The target is a nucleotidyltransferase from Nitrospirota.

Target sequence: MLIEDIKKALRIVNDMEKKGIIGRHAIGGSIGAIYWTEPFATKDLDLFLQLPVSREGGILLMPFFGYLIKRGYNVSGQYIQIGELMVDFIGVYNPLTEEALDQSIEVSVYGIDTHVLRPEYLLAIALQTGRLQDLRKVEKLYQESDLDEEYLDSIINRHNLVRKWNGFKKKYL

Starting minibinder: QVTYPKPKLVKEGLDIEDVIDEAVDYLREYAKANAGEDKEELKAALFFLNSTYIRQVQASFPEKEAEKFEKELTEELEKILQ

Predicted structure:
Amino acid sequence: MLIEDIKKALRIVNDMEKKGIIGRHAIGGSIGAIYWTEPFATKDLDLFLQLPVSREGGILLMPFFGYLIKRGYNVSGQYIQIGELMVDFIGVYNPLTEEALDQSIEVSVYGIDTHVLRPEYLLAIALQTGRLQDLRKVEKLYQESDLDEEYLDSIINRHNLVRKWNGFKKKYL
Amino acid sequence: QVTYPKPKLVKEGLDIEDVIDEAVDYLREYAKANAGEDKEELKAALFFLNSTYIRQVQASFPEKEAEKFEKELTEELEKILQ
């Protein structure tokens, strides 16, 4: 059931990408973390998206939401419900998330071609936000995924996260 | 092209109150400009914009200021949707 809901979400986002309703997408958040770490159950899917921008610089949202609503998907606050799955469509919102999506890795998830954010970017994004729940993700990724530490350090430096990273390591590692 | 239109929320030295005012103004203007669109699509778009602003501010401001921003912008979103 949940696997079938994930497959459906990925097919939908792939179709939207094919149609130009969105740019690239990539799996992030808890399911992205599971891809790089030991599995645990989650009903939340975070999909990072590149949305088209109008000539005036506004994000073109109506075709995206029109696609979903026309196909009967419900909006639940910040989530779109696909079966039992709660999908959070996250438009890239700063240079770090834009870079994360651009550097995402092509993978096959349940037989469906998609992208996943690199664990170094998942860590950096969570570190940047830096709330308790986010720091738990940082700890899990650092301890359980096979991070390229030089690659991580370059991201940390490029995105001005050195102070946050050093503080995290001192307090939690 | 992947960033929000005006205002630019991450400029150094921005006061959180000015960021709140700019975001509220943007949501109001977006709702006004798109008042003729499908009601459910506009609602979804406004929630998406609200969430994206909150993420930008959470990434750029201390926690207490980000919580204030989220509370005030969400309250204004609720007014717009009424």
């Amino acid at each position: 059931m949940l696997i079938e809901d994930i497959k459906k979400a990925l097919r939908i986002v792939n179709d939207m990408e094919k149609k130009g309703i969105i740019g690239r997408h990539a799996i992030g958040g808890s399911i992205g973390a599971i891809y790089w770490t030991e599995p645990f159950a989650t009903k939340d899917l975070d999909l990072f998206l590149q949305l088209p921008v109008s000539r005036e610089g506004g994000i073109l949202l109506m075709p995206f939401f029109g696609y979903l609503i026309k196909r009967g998907y419900n909006v639940s606050g910040q989530y779109i419900q696909i079966g039992e799955l709660m999908v959070d469509f996250i438009g890239v919102y700063n240079p770090l998330t834009e870079e994360a999506l651009d550097q995402s890795i092509e993978v096959s998830v349940y037989g469906i071609d998609t992208h996943v954010l690199r664990p170094e970017y998942l860590l950096a994004i969570a570190l940047q936000t830096g709330r308790l729940q986010d720091l738990r993700k940082v700890e899990k990724l650092y301890q359980e995924s096979d991070l390229d530490e030089e690659y991580l350090d370059s991201i940390i430096n490029r995105h001005n996260l050195v102070r946050k990273w050093n503080g995290f390591k001192k307090k939690y590692l | 092209q992947v960033t929000y239109p005006k205002p630019k929320l991450v400029k150094e030295g921005l006061d959180i109150e000015d960021v709140i005012d700019e975001a509220v103004d943007y949501l109001r203007e977006y709702a006004k400009a798109n008042a003729g669109e499908d009601k459910e699509e506009l609602k979804a778009a406004l929630f998406f914009l609200n969430s994206t602003y909150i993420r930008q501010v959470q990434a750029s401001f201390p926690e207490k200021e980000a919580e204030k921003f989220e509370k005030e912008l969400t309250e204004e979103l609720e007014k717009i949707l009424q």

All structures and binding changes here are computed predictions, not experimental observations.

## Mutant 1: V2L/E41D/F48Y/A59Y

Binder V2 lies against target Q50, V92 and E98. In the binder's second helix, E41 meets target G66 and I69, A59 meets Q128, and F48 sits among L51, L61, F65, F89 and G91.

With these mutations applied, binding is presumably greatly reduced. The model cannot place the mutant reliably, so its contacts are unknown. Burying a tyrosine hydroxyl in the greasy pocket around binder position 48 could be costly, but no mutation can be singled out.

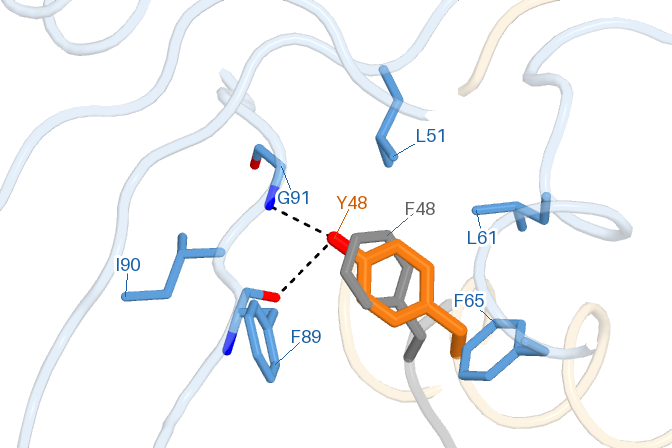
F48Y with target L51, L61, F65, F89, I90 and G91, showing the old side chain in gray, the new one in orange and target residues in blue. Throughout, dashed lines are the polar contacts of just the one model drawn; the text follows the consensus of the predictions, so the two can differ.

## Mutant 2: L42Q/A44I/L49F/F61L

In the binder's second helix, L42 touches target M62, A44 touches F65 and V75, and L49 touches L61. The binder's own F61, in a loop, grazes target R131.

Against the starting design, this is probably a large loss in affinity. Binder I44 reaches target F65 and I69, but the other new side chains hold no lasting contact. Binder Y30, N34 and E37 also leave target M62, which may outweigh new contacts near the binder's N-terminus.

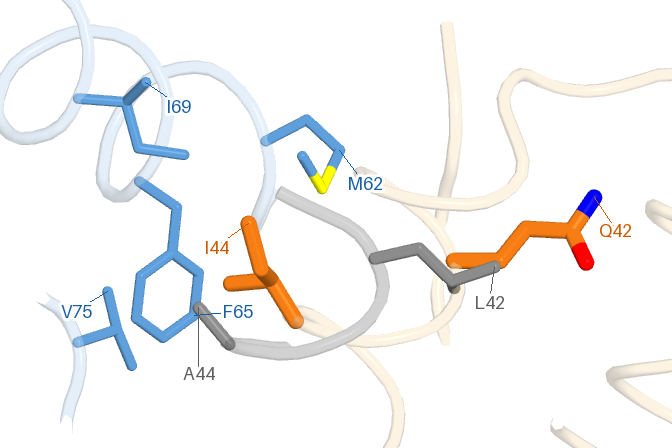
A44I and L42Q with target M62, F65, I69 and V75.

## Mutant 3: Y4D

Binder Y4, in the N-terminal loop, rests on target I59.

The predicted binding call is essentially no change, and the starting design stays. Aspartate only skims target G58 and I59, which suggests that the aromatic ring contributes little.

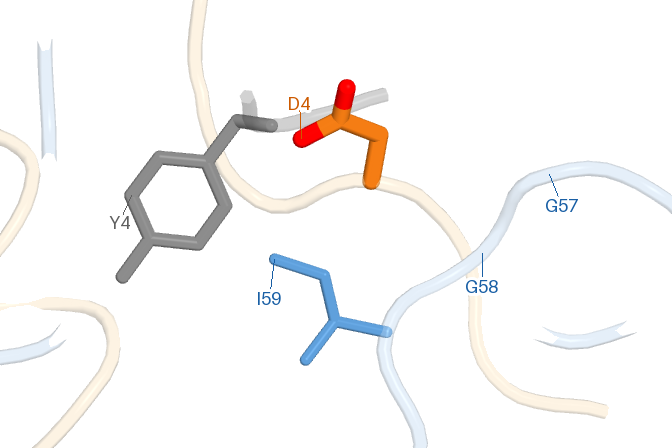
Y4D with target G57, G58 and I59.

## Mutant 4: Q1W/E40F/A45W/R55L

Binder Q1 has no regular partner, and E40 grazes target I69. Binder A45 sits against target L61 and F65, while R55 forms a salt bridge with target D88 and lies along I90 and Y93.

For this mutant, binding probably deteriorates sharply, and no reliable complex emerges. Tryptophan may not fit the space alanine occupies, and leucine cannot make the salt bridge, though neither effect is tested alone.

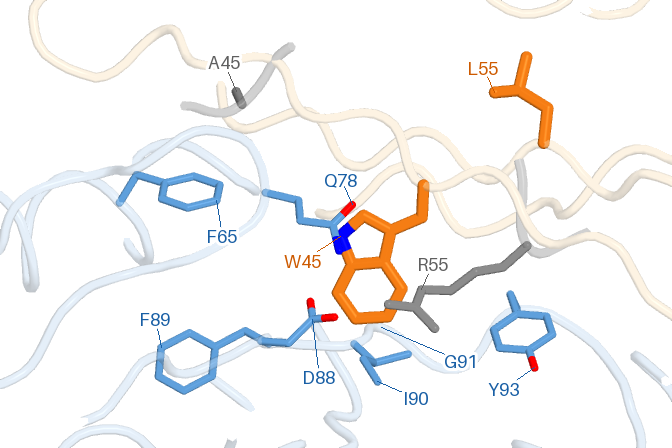
A45W and R55L overlaid on the starting design's pose, with target F65, Q78, D88, F89, I90, G91 and Y93.

## Mutant 5: E63A

Binder E63, in the third helix, touches target R131.

With E63A applied, binding is presumably maintained, and the mutation is not kept. Alanine loses the contact. The glutamate makes no salt bridge despite the opposite charges, so there may be little to lose.

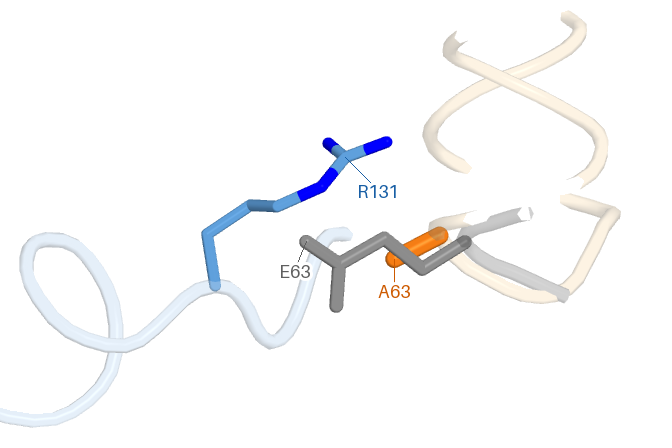
E63A with target R131.

## Mutant 6: V2L/E41D/L42M/A44V

Binder V2 contacts target Q50, V92 and E98. Binder E41, L42 and A44 line up along target M62, F65, G66, I69 and V75.

The likely reading is a large loss in affinity. Binder V44 keeps alanine's partners, but L2 moves to target M62, the shorter D41 only brushes M62 and I69, and M42 disengages. Binder Y30, N34 and E37 again lose target M62, and extra N-terminal contacts apparently do not compensate.

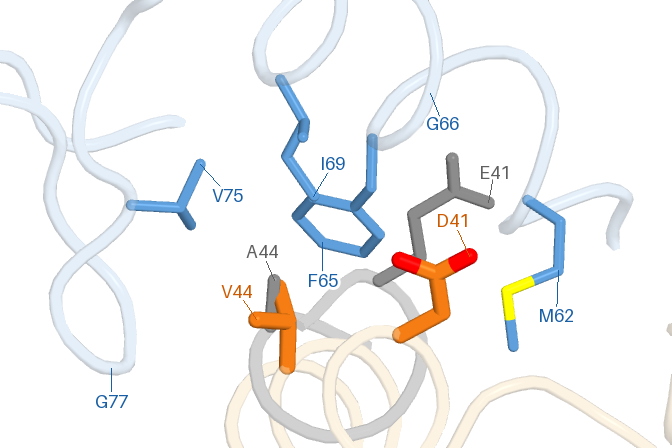
A44V and E41D with target M62, F65, G66, I69, V75 and G77.

## Mutant 7: L42F

Binder L42 sits beside target M62, as do Y30 and N34 from the binder's first helix.

The computed binding call is a loss. Phenylalanine hardly reaches target M62, and although binder E41 picks up that residue, Y30 and N34 let go. Every replacement of L42 so far coincides with this release, so leucine may help arrange the binder's helices around the methionine.

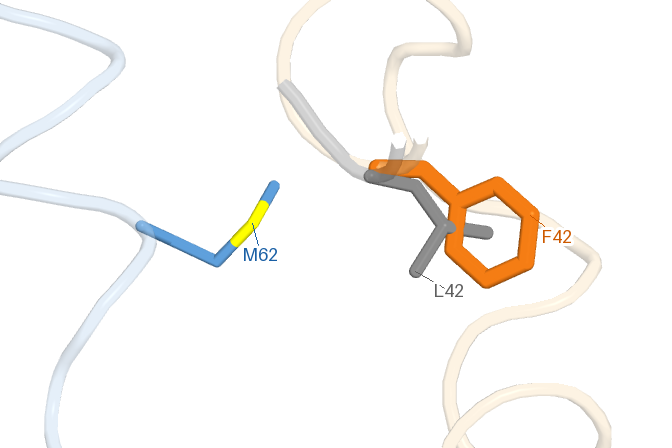
L42F with target M62.

## Mutant 8: A44Q/F48H/L49E/E63D

Binder A44, F48 and L49 cover the target's nonpolar patch, including L61, F65 and V75, while E63 touches target R131.

Here binding probably deteriorates. The binder settles differently, and its S51 gains a hydrogen bond to target Q78. Binder Q44 and E49 keep their predecessors' partners, D63 loses its own, and H48 retains only target L61 and F65. Polar groups on this greasy surface probably shed water with little in return.

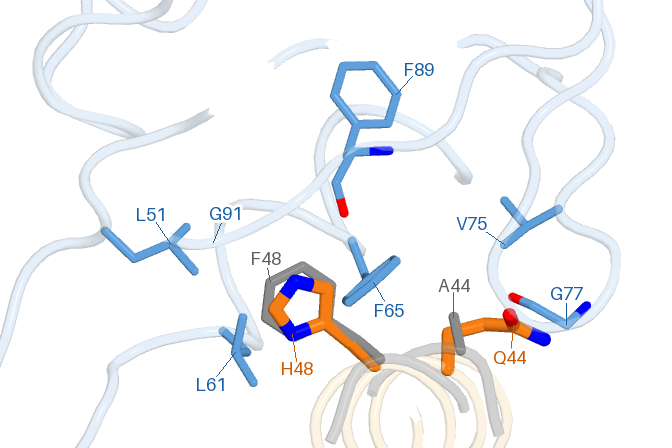
F48H and A44Q with target L51, L61, F65, V75, G77, F89 and G91.

## Mutant 9: E63P

This mutant changes only binder E63, the neighbor of target R131.

With E63P applied, binding is presumably about the same, so the starting design remains the best design so far. Proline, like alanine, drops the contact. It is probably tolerated because this position begins a helix, where its missing backbone NH matters little.

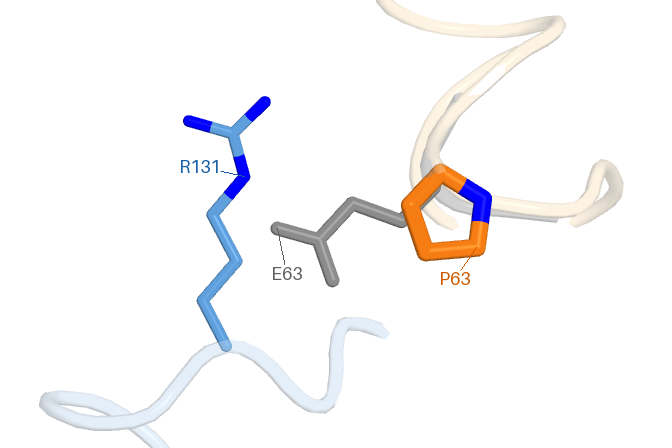
E63P with target R131.

## Mutant 10: E37K/L42P/A45L/F48Y

Binder E37, in a loop, and L42 both touch target M62. Binder A45 meets target L61 and F65, beside F48 in its pocket.

This is probably a severe loss in affinity. The binder repositions: K37 and P42 disengage, L45 only grazes target L61, and Y48 contacts target L51, I59 and L61, giving up F65, F89 and G91. Binder Y30 and N34 leave target M62. Proline within the helix and extra bulk on its binding face are both plausible causes.

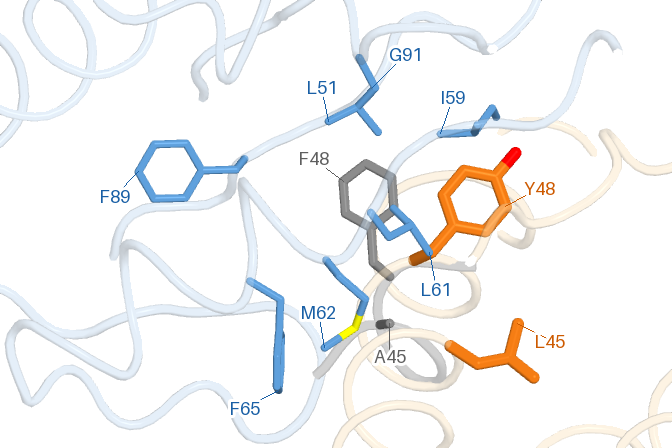
F48Y and A45L with target L51, I59, L61, M62, F65, F89 and G91.

## Mutant 11: A44I

Binder A44 points its methyl group at target F65 and V75.

The predicted binding call is a loss. Isoleucine keeps both partners and adds target I69, and the binder's N-terminal loop gains contacts too, so the contacts alone do not explain the result. A larger side chain may keep the helix from seating well, which would also fit the valine and glutamine mutants.

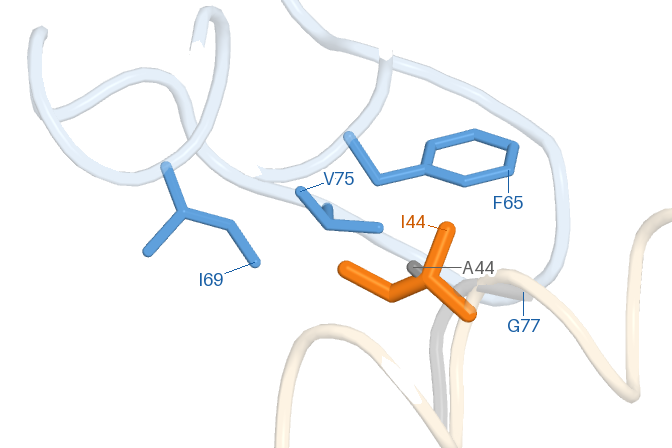
A44I with target F65, I69, V75 and G77.

## Mutant 12: T3S

Binder T3, in the N-terminal loop, lightly brushes target G57 and I59.

For the T3S mutant, binding probably improves, making it the best design so far and the base for further mutation. Serine forms a hydrogen bond to target S54 and nestles against G58. Binder Y4 gains a backbone hydrogen bond with target I59, while binder K6 reaches I59 and L9 reaches N94.

Removing threonine's methyl group may let the two loops lie closer. The backbone bond also appears in several poorer mutants, so it is evidently not enough by itself.

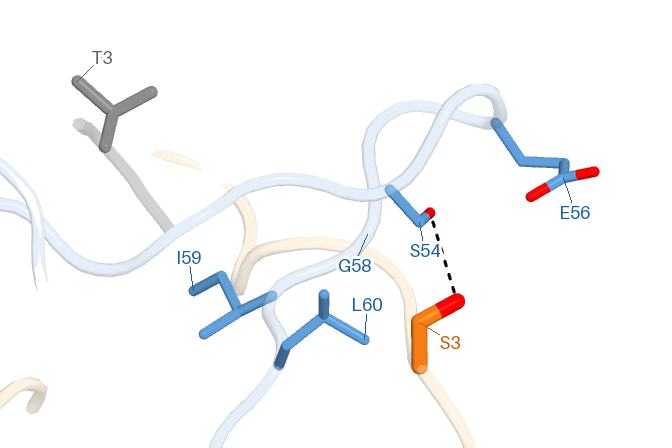
T3S with target S54, E56, G58, I59 and L60, the earlier binder overlaid on the mutant's pose.

## Mutant 13: E40Q/E41Y/L42F/F48L

In the T3S design, binder E40 grazes target I69, E41 touches G66, L42 touches M62, and F48 fills its pocket.

With these mutations applied, binding is presumably much weaker than for T3S alone. Binder Q40 and Y41 gain contact along the target helix, but L48 keeps only target L51 and F65. Binder F42 disengages, and Y30, N34 and A45 lose target M62. An underfilled pocket probably adds to the cost already seen for L42F.

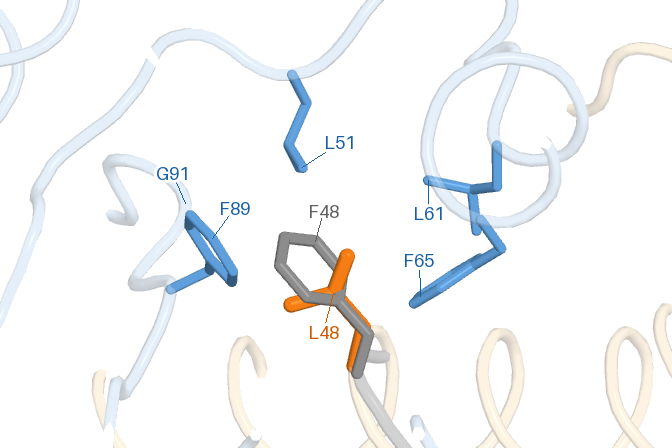
F48L with target L51, L61, F65, F89 and G91.

## Mutant 14: E37W

Binder E37, in the loop between the first two helices, touches target M62.

Relative to T3S, this is probably a loss in affinity. Tryptophan contacts both target L61 and M62, but the binder moves, losing the S3 and Y4 hydrogen bonds and the K6 contact with target I59. The bulky ring seems to gain local packing at the expense of the N-terminal loop.

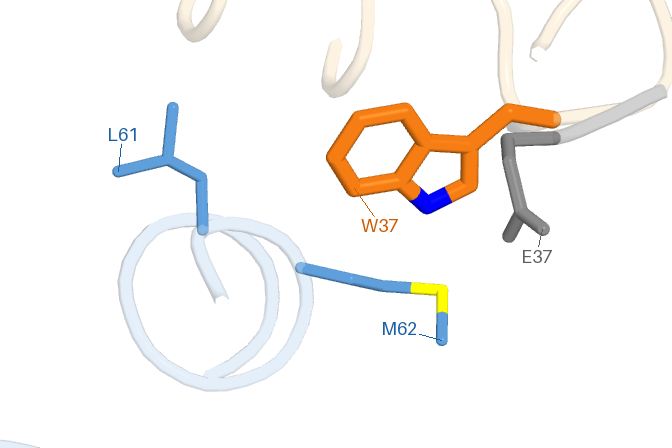
E37W with target L61 and M62.

## Mutant 15: L9P/Y30F/A59N/E63D

Binder L9 lies on target N94 and P95, Y30 on L61 and M62, A59 on Q128, and E63 on R131.

The computed binding call against T3S is a loss. Binder F30 and N59 keep the same partners, while P9 and D63 have none. Binder E41 gains target F65, but N34, L42 and A45 lose M62. Since position 63 tolerates other changes, the lost nonpolar packing is the likelier cause.

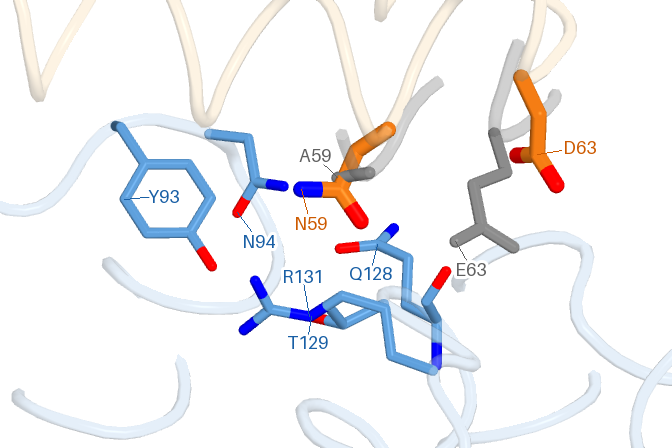
A59N and E63D with target Y93, N94, Q128, T129 and R131.

## Mutant 16: Y4F/N34F/Q56M/Q58Y

Binder Y4 shares a backbone hydrogen bond with target I59, and N34 touches target M62. In the second helix, binder Q56 lies against target Y93 and hydrogen-bonds to its backbone, while Q58 skims target Q128, T129 and R131.

For this mutant, binding probably improves over T3S, and all its mutations are kept. Binder F4 preserves the backbone bond, F34 meets target M62, M56 stays on Y93 without the hydrogen bond, and Y58 rests against R131. Binder L42 and A45 lose target M62. Aromatic rings pair well with methionine and arginine, which may explain the gain, but no mutation can be credited individually.

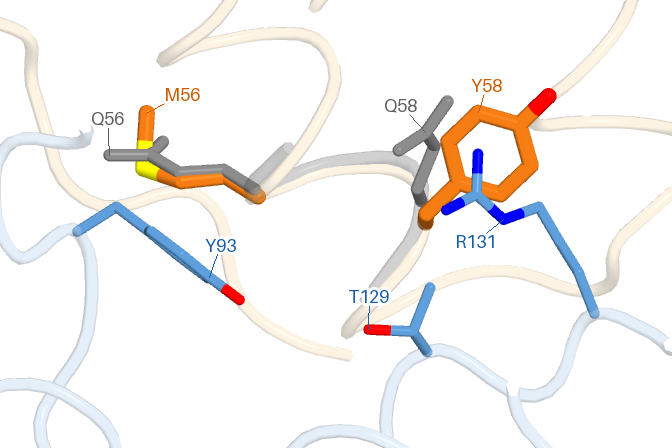
Q58Y and Q56M with target Y93, T129 and R131.

## The resulting design

The best design overall is T3S/Y4F/N34F/Q56M/Q58Y, confidently modelled and predicted to bind far better than the start.

Final sequence: QVSFPKPKLVKEGLDIEDVIDEAVDYLREYAKAFAGEDKEELKAALFFLNSTYIRMVYASFPEKEAEKFEKELTEELEKILQ

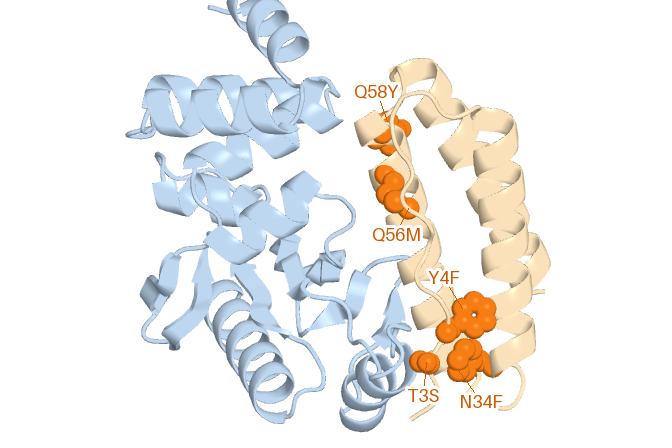
The whole final complex, with the target pale blue, the binder pale orange and side chains that differ from the start as orange spheres.

## What this target wants

The predictions favor a binder helix seated closely on the target's nonpolar patch. Phenylalanine at binder position 48 fills the pocket of target L51, L61, F65, F89 and G91, with small alanines at 44 and 45 beside it. Binder R55 supplies a salt bridge to target D88. Only A44 among these is tested alone, so the case for the others rests on combined mutations.

Around target M62, the predictions favor aromatic residues at binder positions 30 and 34, with leucine retained at 42. Serine at binder position 3 suits target S54 and G58, while position 4 seems to contribute mainly its backbone. Binder M56 and Y58 are favored as part of a group, and position 63 is permissive.

The changes to avoid, as modelled, are extra bulk at binder positions 37, 44 and 45, replacement of L42 or F48, and polar groups on the nonpolar patch.